Designing an antibody Fv against a nucleotidyltransferase domain protein

The target is a nucleotidyltransferase domain-containing protein from the Bacteroidota/Chlorobiota group: MYGLKSLEMKQIISVLEDFLEVEEAVIFGSRAMGNYRRSSDVDIALKGRLVNGEVTARVGAALNGLPGKPFRFDVVCYSELDNPVLIEHIGRVGQVLYRKRFAGFRLDPDSDYIR

The starting binder is an antibody Fv: VH: QVQLVQSGAEVKKPGSSVKVSCKASGYTFSYSFLHWVRQAPGQGLEWIGWIYPSYGVTEYNEKFKGKATITADESTNTAYMELSSLRSEDTAVYYCARLNPSRGEAYWGQGTLVTVSS VL: DIQMTQSPSTLSASVGDRVTITCRSSQSLSIKYGSNRLEWYQQKPGKAPKLLIYKASNLQSGVPARFSGSGSGTEFTLTISSLQPDDFATYYCFQGFFGPPTFGQGTKVEVK

Here is the predicted structure of the unmutated complex.
Amino acid sequence: MYGLKSLEMKQIISVLEDFLEVEEAVIFGSRAMGNYRRSSDVDIALKGRLVNGEVTARVGAALNGLPGKPFRFDVVCYSELDNPVLIEHIGRVGQVLYRKRFAGFRLDPDSDYIR
Amino acid sequence: QVQLVQSGAEVKKPGSSVKVSCKASGYTFSYSFLHWVRQAPGQGLEWIGWIYPSYGVTEYNEKFKGKATITADESTNTAYMELSSLRSEDTAVYYCARLNPSRGEAYWGQGTLVTVSS
Amino acid sequence: DIQMTQSPSTLSASVGDRVTITCRSSQSLSIKYGSNRLEWYQQKPGKAPKLLIYKASNLQSGVPARFSGSGSGTEFTLTISSLQPDDFATYYCFQGFFGPPTFGQGTKVEVK
């Protein structure tokens, strides 16, 4: 699973669940492509209407605060990306690692409220 | 509302197997950890294993490796646990559950009694 | 693997008593950025467990305010400030973050 141990994957997802703002997390980069090393960065794009640079920094700090990892996390805010090469890469190789609940309704991307 | 609905009680003979189902609704089944927990009569709770359905990734309590097999069907939002080579000490209530709530959301199935007797 | 040891195993109490249950873990359940990954469950006979406390001290929605959790590192406490008839049950501590999930052995709170 992207060169991650079962416990590492569970801890990553558990941290992501702590942040209400995060609606979806996408793993990309070498881990998603399969050309990683054990020490390769774990590249994660965050999606969500309330995700901004501050939320992204807090998620990155929480993930990089996990003990006993030979790798670091590189966390980006998807909606703030303006590099077309990176956006294309995430769209091509990115895989959904985590998606918040879906309970028969969904957030309207143009609204601050759940309908 | 989140629900976990399990299959009904089973009476089995030693040496046979059983497959317990857990149908989930009201949350994103594919991207949530689903756990199996047992409780033998008069005893405490004992974790068996979990599955992350989207990836099919599982982890087992060492005690249950080779005994329990956990699977999931994303198209029906249903998890399964199969117990093989049943013995009388496998008699217990088996629960499926979400055990790692980040925001106070924890849900348990109603339990499935498996009785192993000759 | 993390061992979870509760004390006492059985506790006799009366309505109105203050009840304290302790859970000790063999390893720290704290992470650097501020959470203690410890939960408390309540279970009544014939019923599935019910979450009371998550992250050591956060009260689950719908749980009465007489329940509280405290502690960090390797030692945690569940307190019921004034025991009510509905509180006679078995209580379990639980961790699922730092290794294979483990429950404490349980504490039965019964009528004195």

The site comprises the target's N-terminus, a helical stretch from Ser6 to Asp18 and the loop after it, a patch from Ala61 to Pro67, and a strand and loop from Gln95 to Arg101. Binder residues always carry VH or VL and are numbered sequentially along each chain; unprefixed residues are the target's. All structures and outcomes here are computed predictions, untested by experiment. Each trial modifies the incumbent, the best design so far, and is compared with it.

Trial 1. VL Lys32Asn + VL Tyr33Leu + VL Arg37His alters CDR-L1, where the lysine grazes Gly65, the tyrosine rests on Ala61 and Gly65, and the arginine forms a salt bridge with Asp18. In this binder, the swaps sharply reduce predicted binding, and the incumbent stays. The asparagine still grazes Gly65, the leucine reaches only Ala62, and the histidine finds no stable partner. Shorter and mostly uncharged, histidine cannot reproduce the salt bridge, a likely part of the cost.

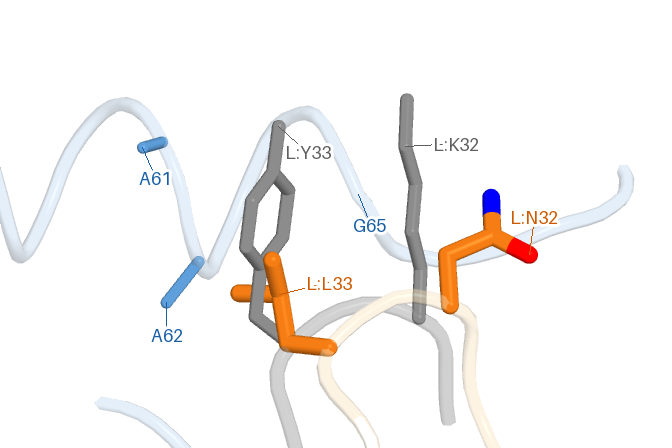
VL Tyr33Leu + VL Lys32Asn beside Ala61, Ala62 and Gly65, with old side chains gray, new ones orange and target residues blue. Here and below, any dashes link polar atoms that lie close in one sampled model; some don't hold up in repeat predictions, and the text doesn't count them.

Trial 2. VH Arg103Ile + VL Lys55His + VL Phe97His replaces an arginine lying against Leu20, a lysine paired with Asp18, and a CDR-L3 ring nestled among Gln11, Ser14, Val15 and Leu66. Under these swaps, predicted affinity goes down steeply, and they are discarded. The complex cannot be modelled reliably, so new contacts are unknown. Removing a charge partner while making a hydrophobic contact more polar may be responsible.

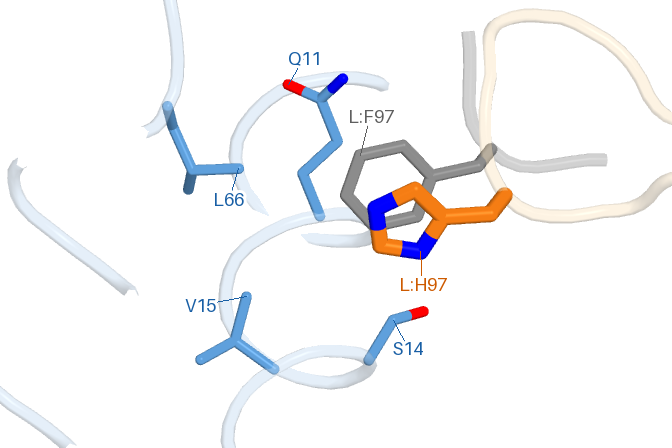
VL Phe97His with Gln11, Ser14, Val15 and Leu66.

Trial 3. VH Thr58Pro + VL Phe97Trp changes a threonine that brushes Ser6 and enlarges that same CDR-L3 ring. When the pair enters the incumbent, modelled binding declines, so neither is kept. Tryptophan preserves the phenylalanine's contacts, including a backbone hydrogen bond to Gln11, but adds none. Proline loses touch with the target, and nearby VH Tyr55 loses its bond to the Val96 backbone, suggesting that proline disturbs CDR-H2.

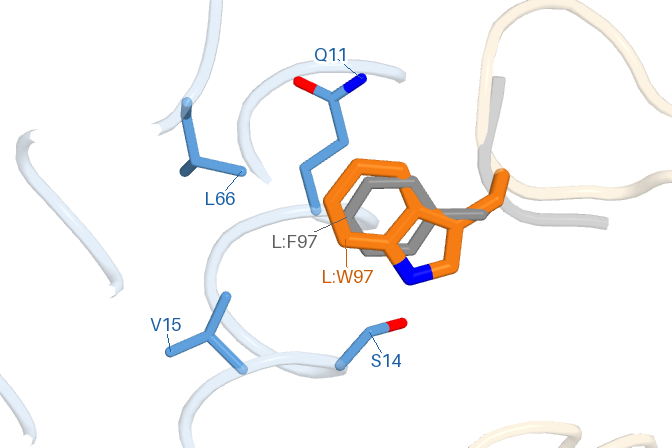
VL Phe97Trp with Gln11, Ser14, Val15 and Leu66.

Trial 4. VH Trp50Lys + VH Tyr55Leu replaces two CDR-H2 rings. The tryptophan covers Ser6 and Lys10; the tyrosine touches Met1, Tyr2, Met9 and Leu97 and hydrogen-bonds to Tyr2 and the Val96 backbone. The swaps greatly reduce predicted binding and are dropped. No trustworthy binding geometry emerges. Plausibly the new lysine repels Lys10, while leucine's side chain cannot form hydrogen bonds.

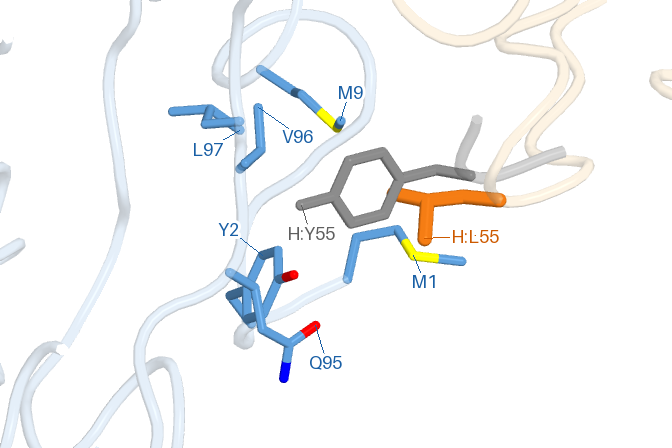
VH Tyr55Leu, overlaid on the earlier design's pose, with Met1, Tyr2, Met9, Val96 and Leu97.

Trial 5. In VH Arg103Tyr + VL Gly34Leu + VL Phe98Val, the outgoing arginine leans on Leu20, the glycine has no lasting contact, and the phenylalanine skims Leu7 and Gln11. Under these swaps, computed affinity goes up, giving a new incumbent. Tyrosine lies against Asp18 and Leu20 and bonds to the Asp18 backbone, leucine reaches Val15, and valine remains peripheral. Elsewhere, VH Glu105 gains a salt bridge with Arg101. Added hydrophobic packing probably helps, though the swaps share the credit.

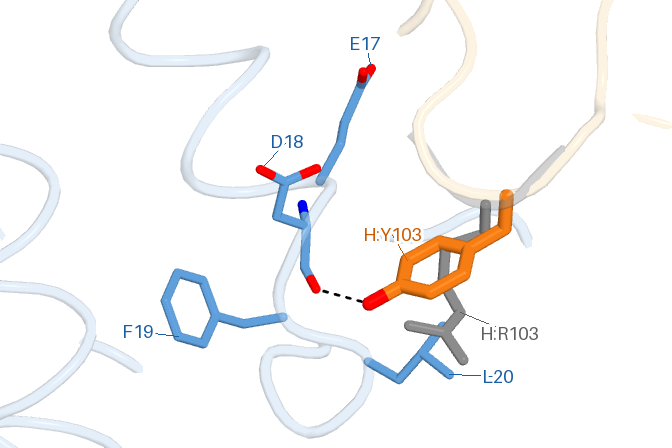
VH Arg103Tyr with Glu17, Asp18, Phe19 and Leu20.

Trial 6. VH Thr28Ser + VL Gly96Asp changes a threonine hydrogen-bonded to the Phe102 backbone and a glycine whose own backbone bonds to Lys10. With both introduced, predicted binding improves, and this design becomes the incumbent. Serine gives up the threonine's bond, but aspartate retains the glycine's and adds a salt bridge to Lys10. That charge pair is the likelier source of the gain, although it is not tested alone.

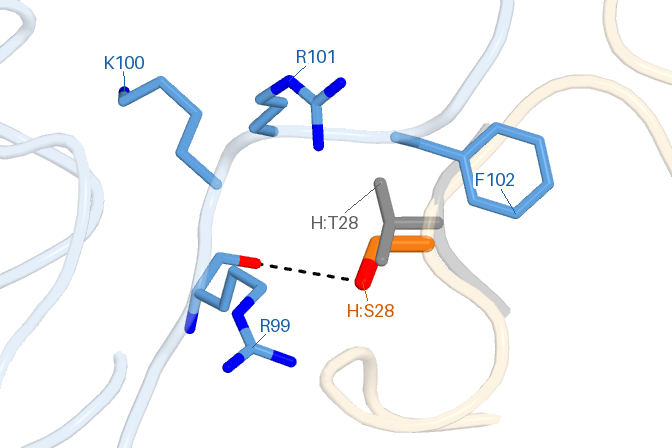
VH Thr28Ser with Arg99, Lys100, Arg101 and Phe102.

Trial 7. VH Tyr31Leu + VH Phe33Tyr alters two CDR-H1 rings, the first spread along the strand from Val96 to Arg99, the second against Lys10 and Ile13. In this binder, the swaps markedly reduce expected binding, and the incumbent stands. The new tyrosine keeps its neighbours and bonds to the Lys10 backbone, but leucine touches only Arg99. A branched side chain apparently covers the strand less well than a flat ring.

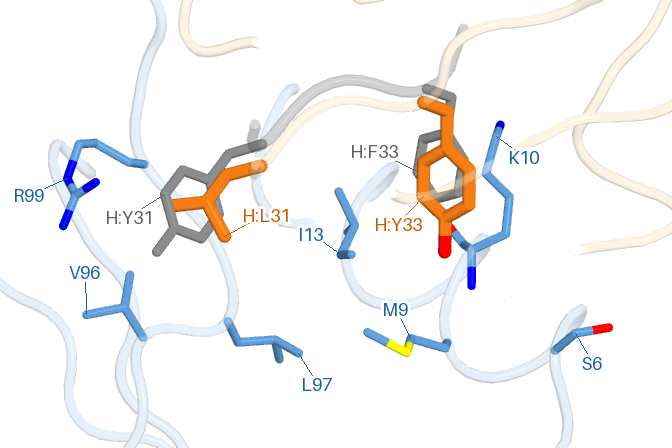
VH Tyr31Leu + VH Phe33Tyr with Lys10, Ile13, Val96, Leu97 and Arg99.

Trial 8. VH Tyr31Gly + VL Val98Phe removes the ring lying along the strand and restores phenylalanine where valine skims Leu7 and Gln11. Under these swaps, predicted affinity goes down, and both are rejected. Glycine merely grazes Arg101, and phenylalanine Gln11. The binder shifts, and VH Tyr52 loses its bond to the Leu97 backbone. Together with trial 7, this suggests that VH Tyr31 anchors the strand.

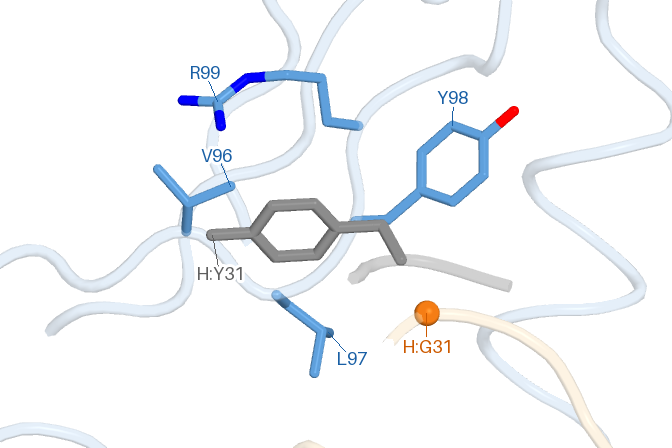
VH Tyr31Gly with Val96, Leu97, Tyr98 and Arg99.

Trial 9. VH Tyr55Lys + VL Tyr33Phe replaces two tyrosines. The first touches Met1, Tyr2 and Leu97 and bonds to Tyr2 and the Val96 backbone; the second rests on Ala61 and Ala62. Once the swaps are introduced, modelled binding improves, and both are carried forward. Lysine gives up Leu97 but keeps both hydrogen bonds, and neighbouring VH Val57 gains contact with Met1 and Ser6. Phenylalanine still covers both alanines. VH position 55 seems to need reach and a hydrogen-bond donor, which the leucine of trial 4 lacks, more than a ring.

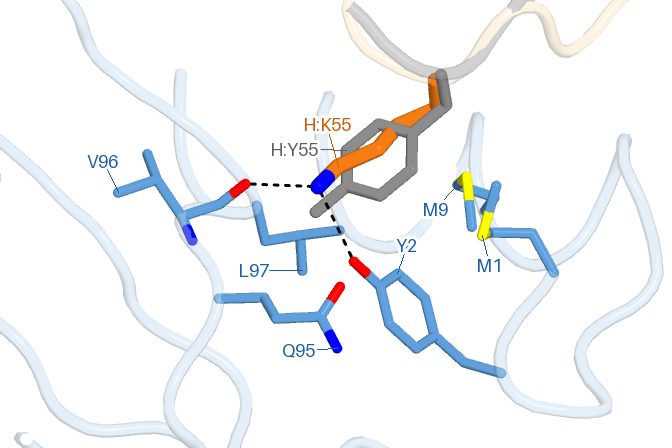
VH Tyr55Lys with Met1, Tyr2, Met9, Val96 and Leu97.

Trial 10. VH Phe33Tyr + VL Tyr54Asn adds a hydroxyl to the ring against Lys10 and Ile13 and replaces a framework tyrosine with no steady target contact. The swaps reduce predicted binding and are set aside. The new tyrosine again bonds to the Lys10 backbone, while asparagine stays clear of the target. The contacts do not clearly explain the decline, but both designs containing VH Phe33Tyr fare worse despite that extra bond.

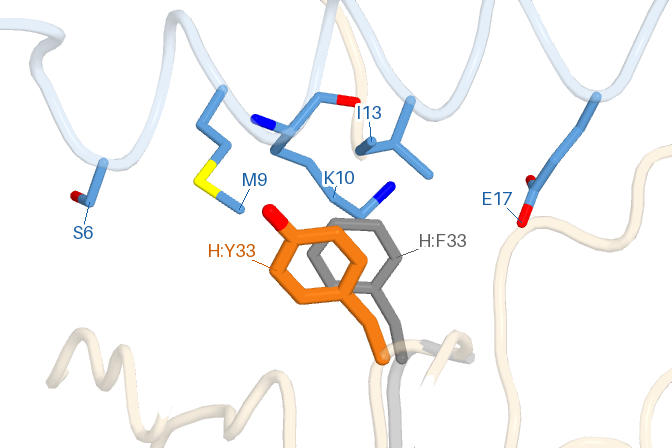
VH Phe33Tyr with Ser6, Met9, Lys10, Ile13 and Glu17.

Trial 11. VH Asn100Lys + VH Ser102Lys puts positive charge into CDR-H3, where the asparagine brushes Glu17 and the serine touches Glu17 and Asp18, hydrogen-bonding to the latter. Under these swaps, computed affinity goes down, leaving the incumbent in place. VH Lys100 lies against Glu17 and VH Lys102 bonds to the Asp18 backbone, yet neither forms a salt bridge. The lysines may be too long to pair with acids this close.

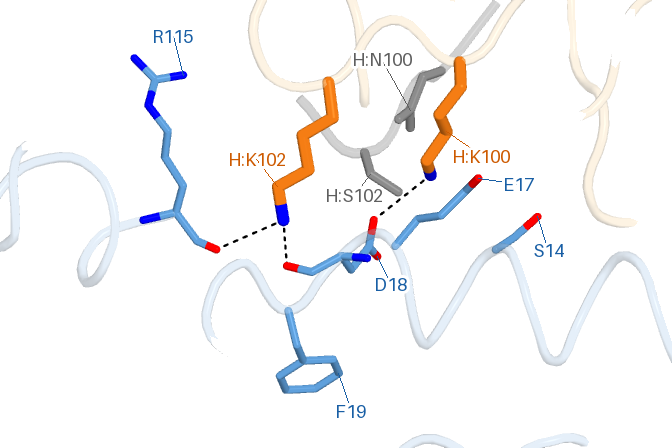
VH Ser102Lys + VH Asn100Lys with Ser14, Glu17, Asp18 and Phe19.

Trial 12. VH Tyr27Leu + VH Asn100Asp changes residues that only graze Arg101 and Glu17, respectively. When they enter the incumbent, predicted binding holds about steady, and they are not adopted. Leucine makes no lasting contact, and aspartate sits near the like-charged Glu17. Both positions may be exposed enough for solvent to soften such changes.

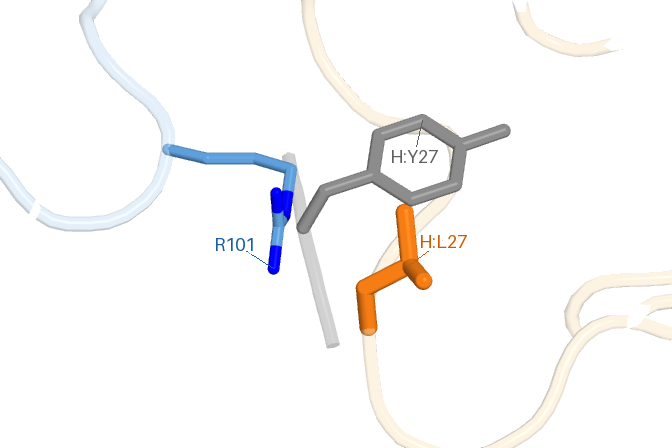
VH Tyr27Leu with Arg101.

Trial 13. VH Gly26Ser + VL Phe33Tyr + VL Leu34Phe replaces a glycine brushing Arg101, the ring on Ala61 and Ala62, and a leucine touching Val15 and Ala62. In this binder, the swaps do not appreciably alter expected binding, so the incumbent remains. Serine loses touch with the target, tyrosine covers the same alanines, and phenylalanine keeps Val15 while trading Ala62 for Asp18. Both VL positions appear to accept more than one bulky side chain.

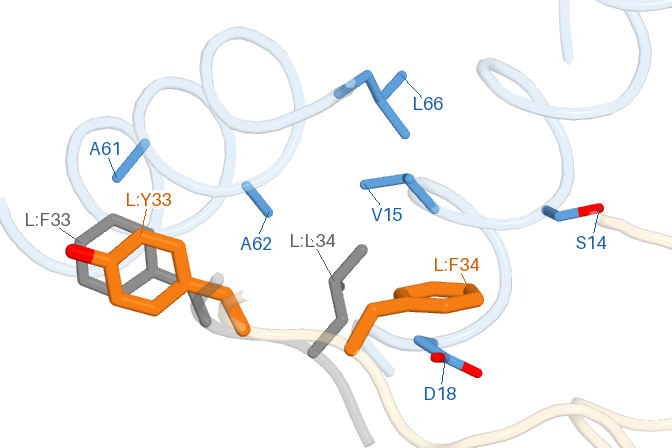
VL Leu34Phe + VL Phe33Tyr with Val15, Asp18, Ala61 and Ala62.

Trial 14. In VH Tyr27His + VH Tyr52Phe + VL Pro100Phe, the first tyrosine grazes Arg101, the second touches Ile13 and bonds to the Leu97 backbone, and the proline meets Leu7. Under these swaps, modelled affinity goes down, and none is retained. Histidine gains a bond to the Phe102 backbone, and VL Phe100 still meets Leu7. VH Phe52 contacts Met9 and Ile13 but has no hydroxyl to bond with Leu97, a plausible cause of the loss.

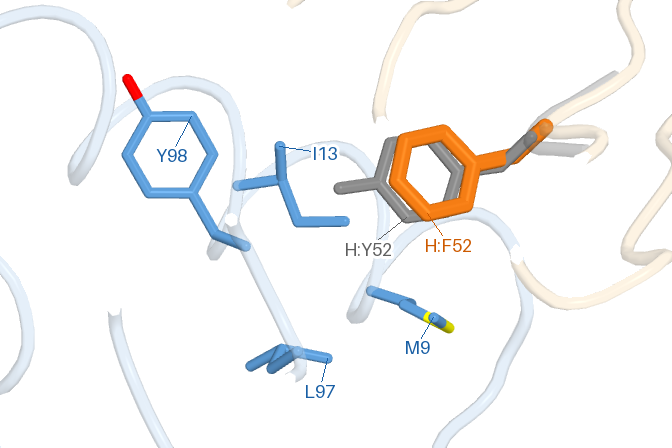
VH Tyr52Phe with Met9, Ile13, Leu97 and Tyr98.

Trial 15. VH Ser102Ile + VL Arg37Glu replaces two partners of Asp18, one hydrogen-bonded and one salt-bridged, the arginine also lying near Lys10. With these swaps introduced, predicted binding declines sharply, and the incumbent is kept. Isoleucine touches Glu17 and Asp18 without bonding, glutamate finds no stable partner, and the binder shifts. As in trial 1, depriving Asp18 of polar partners appears costly.

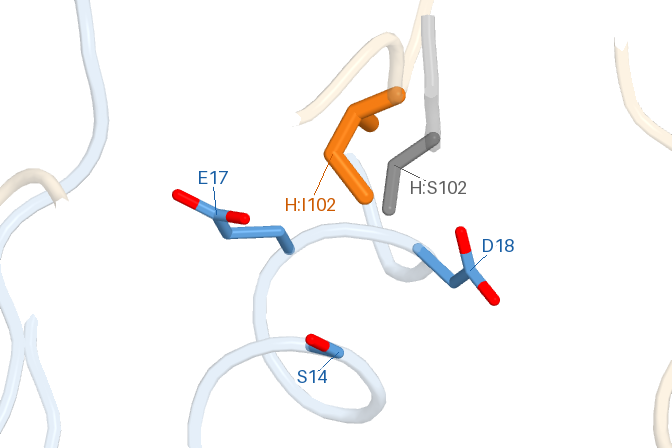
VH Ser102Ile with Ser14, Glu17 and Asp18.

The best design overall comes from trial 9 and carries VH Thr28Ser + VH Tyr55Lys + VH Arg103Tyr + VL Tyr33Phe + VL Gly34Leu + VL Gly96Asp + VL Phe98Val. Its interface is modelled with confidence, and it is predicted to bind far better than the starting Fv.

Its sequence is: VH: QVQLVQSGAEVKKPGSSVKVSCKASGYSFSYSFLHWVRQAPGQGLEWIGWIYPSKGVTEYNEKFKGKATITADESTNTAYMELSSLRSEDTAVYYCARLNPSYGEAYWGQGTLVTVSS VL: DIQMTQSPSTLSASVGDRVTITCRSSQSLSIKFLSNRLEWYQQKPGKAPKLLIYKASNLQSGVPARFSGSGSGTEFTLTISSLQPDDFATYYCFQDFVGPPTFGQGTKVEVK

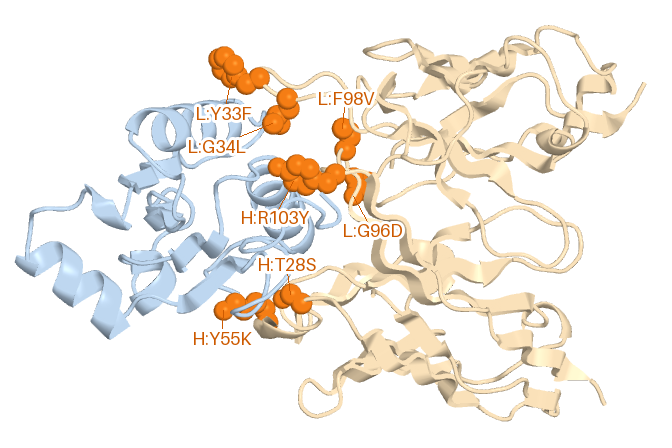
The final complex, with the target pale blue, the binder pale orange and side chains that differ from the start as orange spheres.

Although no swap is tested alone, the predictions favor matching the helix's charges: VL Arg37, VL Lys55 and a small polar VH Ser102 at Asp18, and VL Asp96 at Lys10. Around these they favor aromatic or hydrophobic cover, with VH Phe33 and VH Trp50 against the helix, VL Phe97 and a bulky VL residue 34 at Val15, a ring at VL position 33 on Ala61 and Ala62, and VH Tyr103 by Leu20. Along the strand, they favor the broad ring of VH Tyr31 and side chains at VH positions 52 and 55 that can hydrogen-bond to the backbone of Leu97 and Val96.

The predictions argue against stripping Asp18 of its partners, shrinking VH Tyr31, placing lysine at VH position 50 beside Lys10, or crowding CDR-H3 with lysines. Nor do they reward every added hydrogen bond: designs that gain one while losing established packing or polar contacts can still fare worse.